Substitutions in a nanobody against septicolysin

A phenylalanine on a strand of septicolysin marks the site considered here, which also takes in a helix face and two loops. The binder is a 115-residue nanobody, numbered sequentially, as is the target. Every structure and effect below is computed rather than measured.

Target: MSEMTFTSASAAKFIRRLEDEKARLLTSERENATYVLAQGEEELPPEYDYEQSFAQVDEIDRKVRQVRHALHAFNAVTLIPEEGITIDEALVLMAQLNNKLRRLDMLRSNQAKRRCESGLFHGNAVIEYEYANYDVKRAAEDYRALYERIAELQLRLDLVNQTERFSVEL

Starting nanobody: QVQLVESGGGLVQAGGSLRLSCAASGFTVSEYRNYWYRQAPGKEREWVAAISSRGGRTEYADSVKGRFTISRDNAKNTVYLQMNSLKPEDTAVYYCYVFVSKSYWGQGTQVTVSA

Predicted complex (target, then binder):
């Protein structure tokens, strides 16, 4: 067992590398767990060690479990000082603000008044107008303000995720 | 094992100064973010100051900004809180805090600021 030290960013990368290694081991297992011979053909099995395969994957799974748990604990209590919330809360807030930004992006793209495509009534064209039921200019202003707010939050979150550390016994 | 031991608290008159120390063992203070929190009677524990790992970037709660300074001495493995221009509302138990493998708190040191 050894102690390893991570930032939130490096822990995520470490977990990704472990999961990639597991995927490679499982692909090798699928390819080599069985082999085909014709009747009378010489046995030439591919390399596969059943016990070792399970042991290697179990060890990877243990490490991932331990690092993920530690990362979650760290994120739950580690403050972003300028924001007064934890990393965990900031991750939720970021998702919520991005959702709001998408709503504002749609609303700011409407026209206050727009001529619709002609409809037909008994073969005659009917002109209709679509109106925004809100202040489109205000939506555009709110979009820009929120965009800057999201950028600020992301910068503060990135700083903490890349600089502050925690340890895991692996 | 990680341990944090605060010292330096006491009674001081308004306008005075105190320096709190947090002697750390079981980890290297420069490798982790270190914090000071405080808890006044009948209130919830609140964050006061933080110093980042390695780079030494400092942050402060608005209520103490400009009056308090967090620092560390890597050779002594100790974190400090220099408190200047103290006010009666700064009266609290002050705690140092770190997250290493989990949250660790010191025992606290009482600071009392008299009018």
């Amino acid at each position: 067992m050894s102690e390893m030290t991570f930032t939130s960013a490096s822990a995520a990368k470490f977990i990704r590398r472990l999961e990639d290694e597991k995927a490679r081991l499982l692909t090798s297992e699928r390819e080599n767990a069985t082999y085909v011979l014709a009747q009378g053909e010489e046995e030439l099995p591919p390399e596969y060690d059943y016990e070792q395969s399970f042991a290697q994957v179990d060890e990877i799974d243990r490490k991932v479990r331990q690092v993920r748990h530690a990362l979650h604990a760290f994120n739950a209590v580690t403050l972003i000082p300028e924001e007064g919330i934890t990393i965990d809360e900031a991750l939720v807030l970021m998702a919520q603000l991005n959702n709001k930004l998408r709503r504002l992006d749609m609303l700011r793209s409407n026209q206050a008044k727009r001529r619709c495509e002609s409809g037909l009534f008994h073969g005659n064209a009917v002109i209709e107008y679509e109106y925004a039921n809100y202040d489109v200019k205000r939506a555009a202003e709110d979009y820009r303000a929120l965009y800057e707010r999201i950028a600020e939050l992301q910068l503060r979150l990135d700083l903490v995720n890349q600089t502050e550390r925690f340890s895991v016994e692996l | 094992q990680v341990q944090l031991v605060e010292s330096g608290g006491g009674l001081v008159q308004a306008g005075g100064s105190l320096r709190l120390s947090c002697a750390a063992s079981g980890f290297t203070v420069s490798e982790y973010r270190n914090y000071w929190y405080r808890q006044a009677p009948g209130k919830e524990r609140e964050w006061v100051a933080a110093i980042s790992s390695r780079g030494g970037r400092t942050e402060y709660a608005d209520s103490v900004k400009g009056r308090f300074t967090i620092s560390r001495d890597n050779a002594k493995n100790t974190v400090y809180l220099q408190m200047n221009s103290l006010k009666p509302e700064d009266t609290a138990v002050y705690y140092c805090y770190v997250f290493v493998s989990k949250s660790y708190w010191g025992q606290g040191t009482q600071v009392t600021v008299s009018a």

That phenylalanine is target F166, on the strand following the T163–R165 segment. The helix presents A73, F74 and V77 and leads into the T78–E82 loop. The starting nanobody is the first working design.

1. The predicted outcome of Y35→K, in CDR1, is a large loss of binding. The tyrosine only grazes target T78 and L79, yet the mutant cannot be placed with confidence. Such light contact does not explain so large an effect.

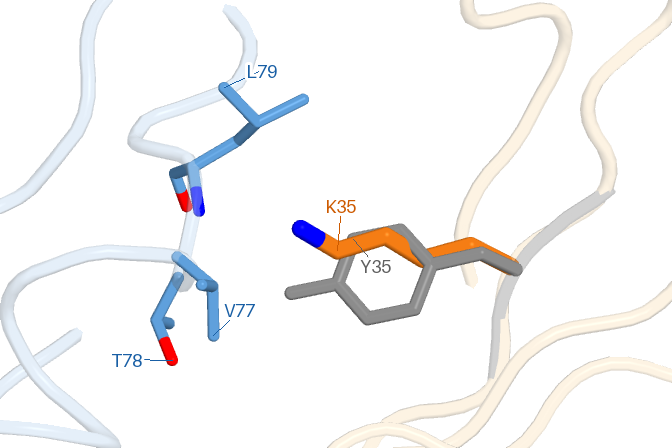
Y35→K overlaid on the earlier pose near target V77, T78 and L79, with the old side chain gray, the new one orange and target residues blue. Throughout, dashed lines are the polar contacts of just the one model drawn; only those that persist from model to model count as bonds in the text.

2. After F99→Y, in CDR3, the binder is expected to lose affinity. The phenylalanine lies against target A73, F74, V77 and F166, whereas the mutant has no reliable pose. This nonpolar patch probably offers the added hydroxyl no partner.

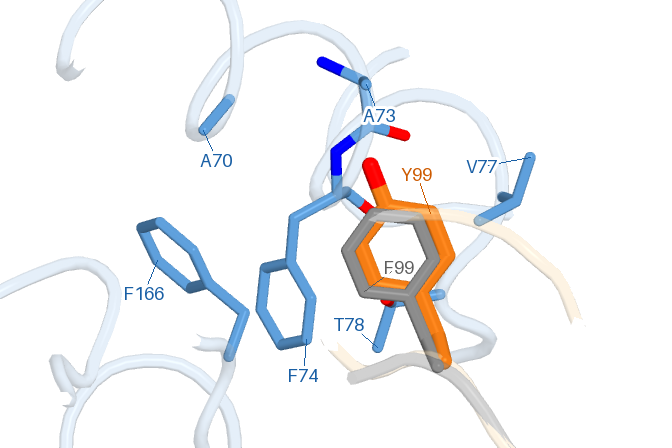
F99→Y overlaid on the earlier pose near target A73, F74, V77 and F166.

3. Carrying Y32→N and Y35→L in CDR1 and S53→R in CDR2, the binder is predicted to attach far less firmly. Y32 rests against target R165 and F166 and hydrogen-bonds to S167, while S53 bonds to T163 and E164. The mutant's placement is uncertain, and no one substitution can be blamed.

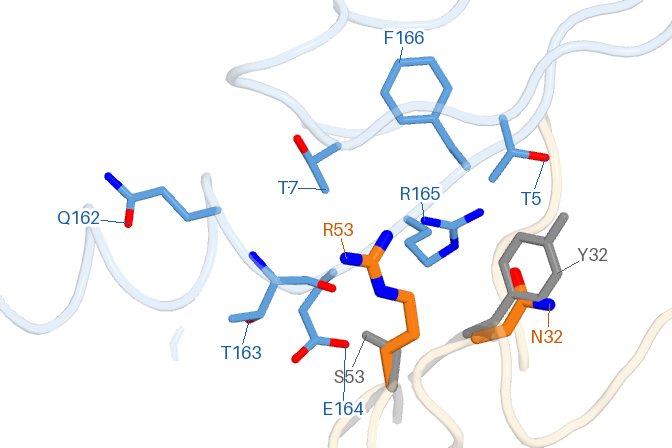
S53→R and Y32→N overlaid on the earlier pose near target T163, E164, R165 and F166.

4. Versus the working design, the mutant with R33→S (CDR1), S52→L (CDR2) and F99→L binds far worse in the model. R33 hydrogen-bonds to the backbone of target L79 and touches P81 and E164, while S52 only skims E164. No dependable pose emerges. Shortening R33 and removing the F99 ring may both cost contact, but their effects are not separated.

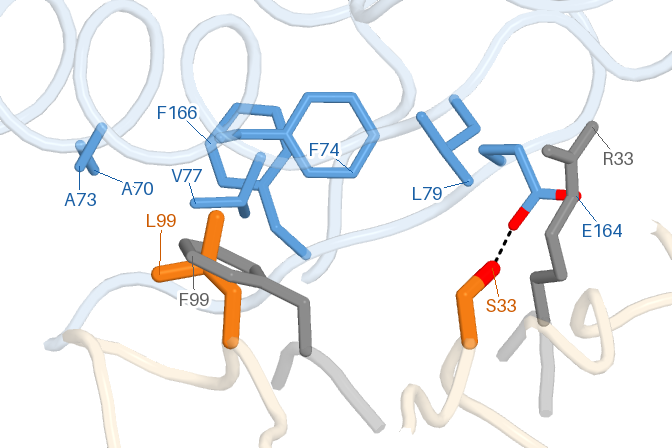
F99→L and R33→S beside target F74, V77, L79, E164 and F166.

5. With S53→Q, predicted binding comes out much weaker. The serine hydrogen-bonds to the backbone of target T163, and its own backbone bonds to E164. Glutamine is also polar, yet yields no trustworthy pose, suggesting that this close approach needs a short side chain.

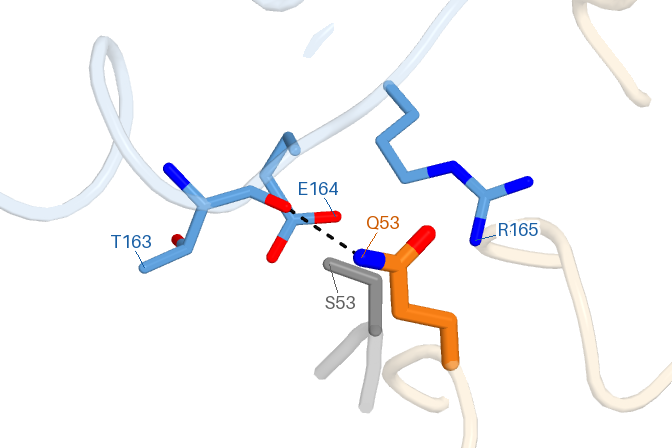
S53→Q beside target T163, E164 and R165.

6. The modelled complex bearing E59→R, in CDR2, is likely much looser. The glutamate lies against target P81 and close to the like-charged E82, so reversing its charge might seem helpful. The mutant nevertheless has no reliable placement. Perhaps an arginine competes with binder R57, which already forms a salt bridge to E82.

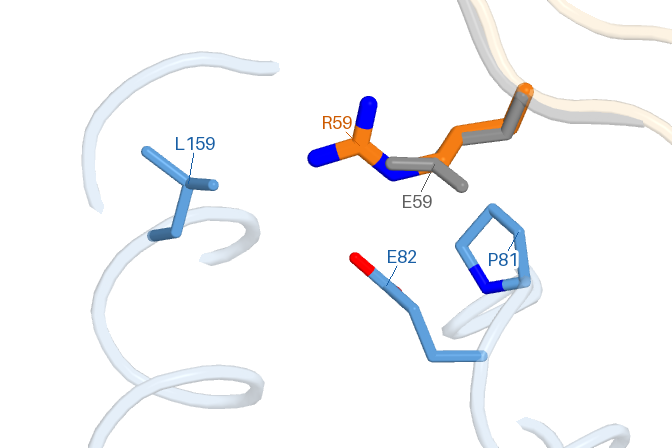
E59→R overlaid on the earlier pose near target P81, E82 and L159.

7. The computed outcome of R54→I, in CDR2, is a gain in binding. The arginine sits near target R165, another positive charge. Isoleucine instead nestles against T163 and R165 and makes a backbone-to-backbone hydrogen bond with T163. Binder S52 gains a bond to target E164, while binder E31 loses its salt bridge to R165. Relief of repulsion and added packing plausibly outweigh that loss. This mutant becomes the working design.

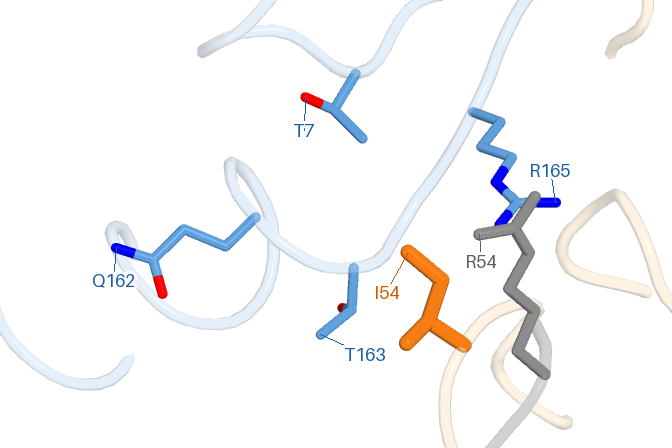
R54→I beside target Q162, T163 and R165.

8. After S103→H, in CDR3, predicted affinity falls sharply. The serine only brushes target V77, and the mutant gives no credible pose. The contacts offer no clear cause.

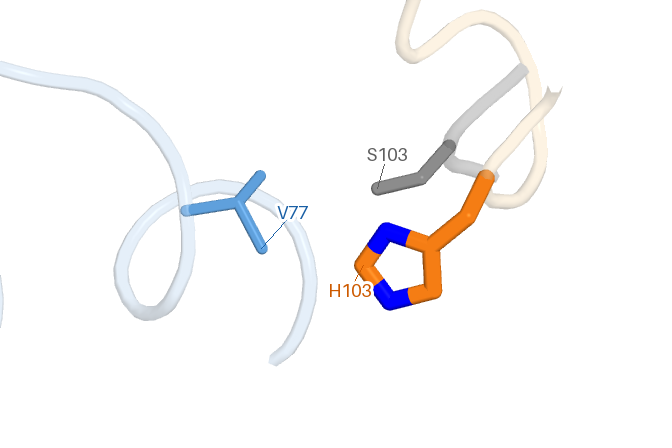
S103→H beside target V77.

9. Carrying Y32→H, S52→G and the CDR3 substitution Y97→S, the binder is expected to hold far less firmly. Y32 engages target R165, F166 and S167, S52 bonds to E164, and Y97 lightly touches V77. All three side chains shrink and the pose becomes uncertain, so the loss belongs to the set.

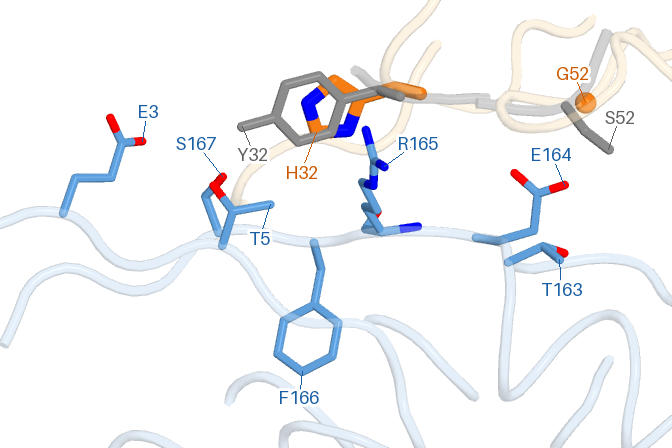
Y32→H and S52→G beside target E164, R165, F166 and S167.

10. Versus the working design, E59→M is predicted to bind better. Methionine keeps the contact with target P81 and removes the negative charge beside E82, although binder S53 loses its bond to the T163 backbone. Taken with mutant 6, this suggests that a neutral, hydrophobic side chain suits the proline better than either charge. M59 joins the working design.

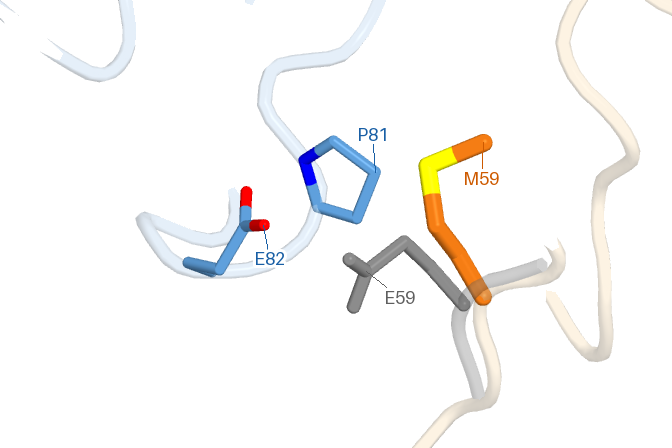
E59→M beside target P81 and E82.

11. With Y32→R, R33→Q and Y35→K together, modelled binding comes out stronger. R32 keeps the hydrogen bond to target S167 and the contact with R165, and trades contact with F166 for a bond to the R165 backbone. Q33 gives up the arginine's P81 contact and its salt bridge to E164, present in the working design. It retains the bond to the L79 backbone, lies along T78 and L79, and bonds to E164 through its own backbone. K35 touches L79, as the tyrosine does, and adds a bond to the V77 backbone.

Elsewhere in the binder, S53 gains a bond to target E164 as S52 loses one, R57 replaces W47 against P81, M59 reaches L79, and I54 loses its backbone bond. Since Y35→K alone is unfavorable in mutant 1, lysine apparently depends on its surroundings, perhaps on losing the nearby positive charge of R33. All three substitutions are carried forward.

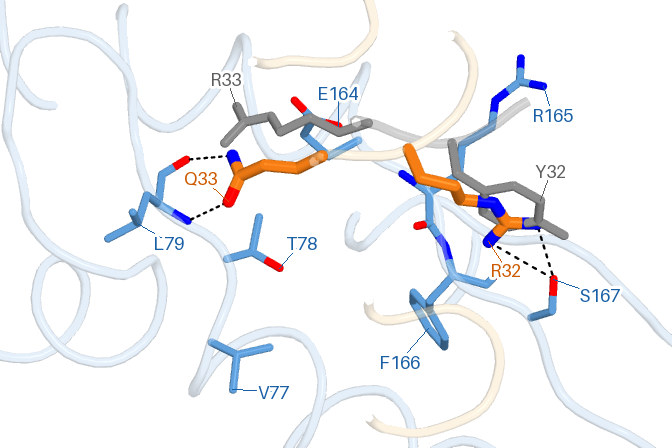
R33→Q and Y32→R beside target T78, L79, E164, R165 and S167.

12. The predicted complex bearing K35→W, S53→K and V100→T (CDR3) is likely far looser. Tryptophan touches target V77 and T78 but lacks the bond to the V77 backbone. K53 bonds to the T163 backbone but brings a positive charge near R165, while T100 preserves the backbone pairing with S167. Binder R32 also loses its bond to the R165 backbone. Lost bonds and repulsion may both contribute.

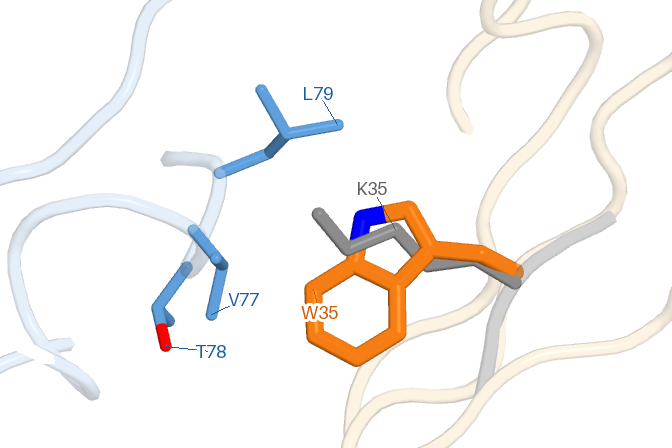
K35→W beside target V77, T78 and L79.

13. The predicted outcome of S53→Y, M59→L and S101→H (CDR3) is a loss of binding. Y53 leans on target T163 and R165 and bonds to R165, but gives up the serine's side-chain bond to E164. L59 keeps L79 and P81 and adds G84, while H101 meets S167 more fully. The added contacts bring no net benefit, and the responsible substitution is unresolved.

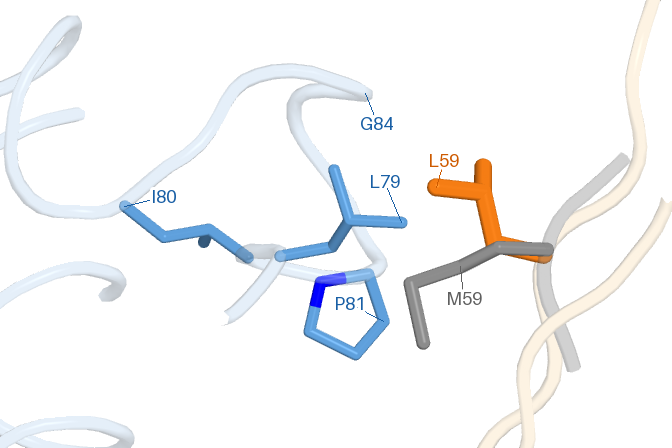
M59→L beside target L79, I80, P81 and G84.

14. After S52→K, the binder is expected to lose much of its affinity. The serine only skims target P81 and E164. Lysine presses against P81 without forming a salt bridge to E164, and binder R57 loses its own contact with the proline. The long, charged side chain may crowd out R57.

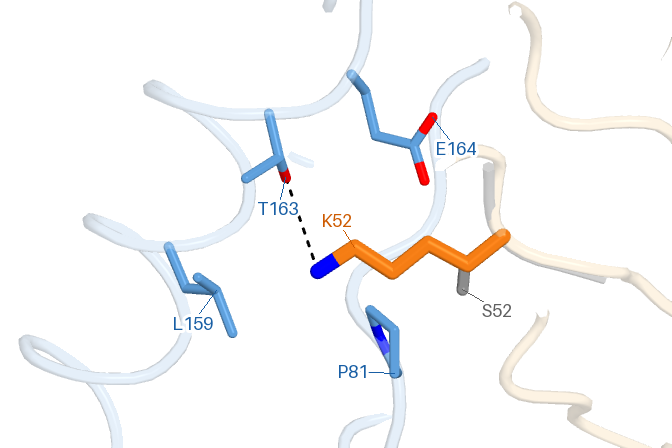
S52→K beside target P81, T163 and E164.

15. Carrying Q33→R, the binder is predicted to attach far less firmly. Glutamine fits along target T78 and L79, whereas restoring arginine leaves no convincing pose. This reversal shows that Q33 matters in the present model, possibly because arginine now adds a third positive charge between R32 and K35.

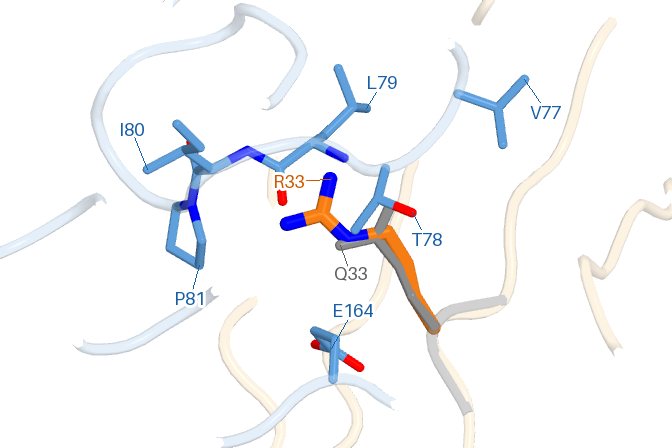
Q33→R overlaid on the earlier pose near target T78, L79, P81 and E164.

16. Versus the working design, S101→E is computed to bind far worse. The serine makes only slight contact with target S167, and the mutant cannot be positioned reliably. A charge here might disturb the neighboring backbone pairing of binder V100, though the contacts do not establish this.

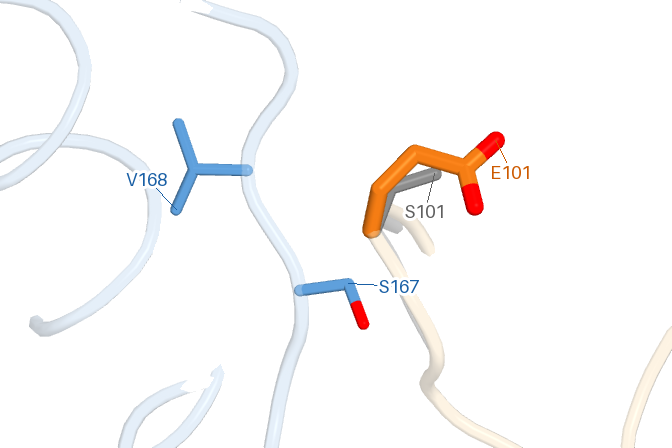
S101→E overlaid on the earlier pose near target S167 and V168.

The best design is mutant 11, which carries Y32→R, R33→Q, Y35→K, R54→I and E59→M. It is predicted to bind far better than the starting nanobody, with a confidently modelled interface.

Final nanobody: QVQLVESGGGLVQAGGSLRLSCAASGFTVSERQNKWYRQAPGKEREWVAAISSIGGRTMYADSVKGRFTISRDNAKNTVYLQMNSLKPEDTAVYYCYVFVSKSYWGQGTQVTVSA

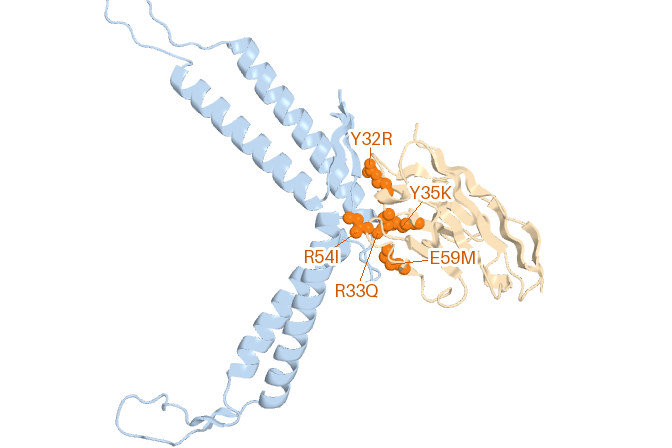
The final complex, with the target pale blue, the binder pale orange and side chains that differ from the start as orange spheres.

The predictions favor a binder that pairs hydrophobic contact with hydrogen bonds to the target's backbone. Binder F99 supplies a nonpolar ring for target A73, F74, V77 and F166, and V100 pairs backbones with S167. In CDR1, the polar R32, Q33 and K35 are favored as a set, bonding to the backbones of target R165, L79 and V77. CDR2 does best with a small serine at 53 beside target E164, neutral hydrophobic residues at 54 and 59 against T163 and P81, and R57 retained opposite E82.

The models disfavor a hydroxyl on the ring at binder position 99, long side chains at 52 or 53, the charged residues tried at 54 and 59, and arginine at 33 alongside R32 and K35. Lightly contacting positions also call for care, since single replacements of binder S101 and S103 each bring a large predicted loss.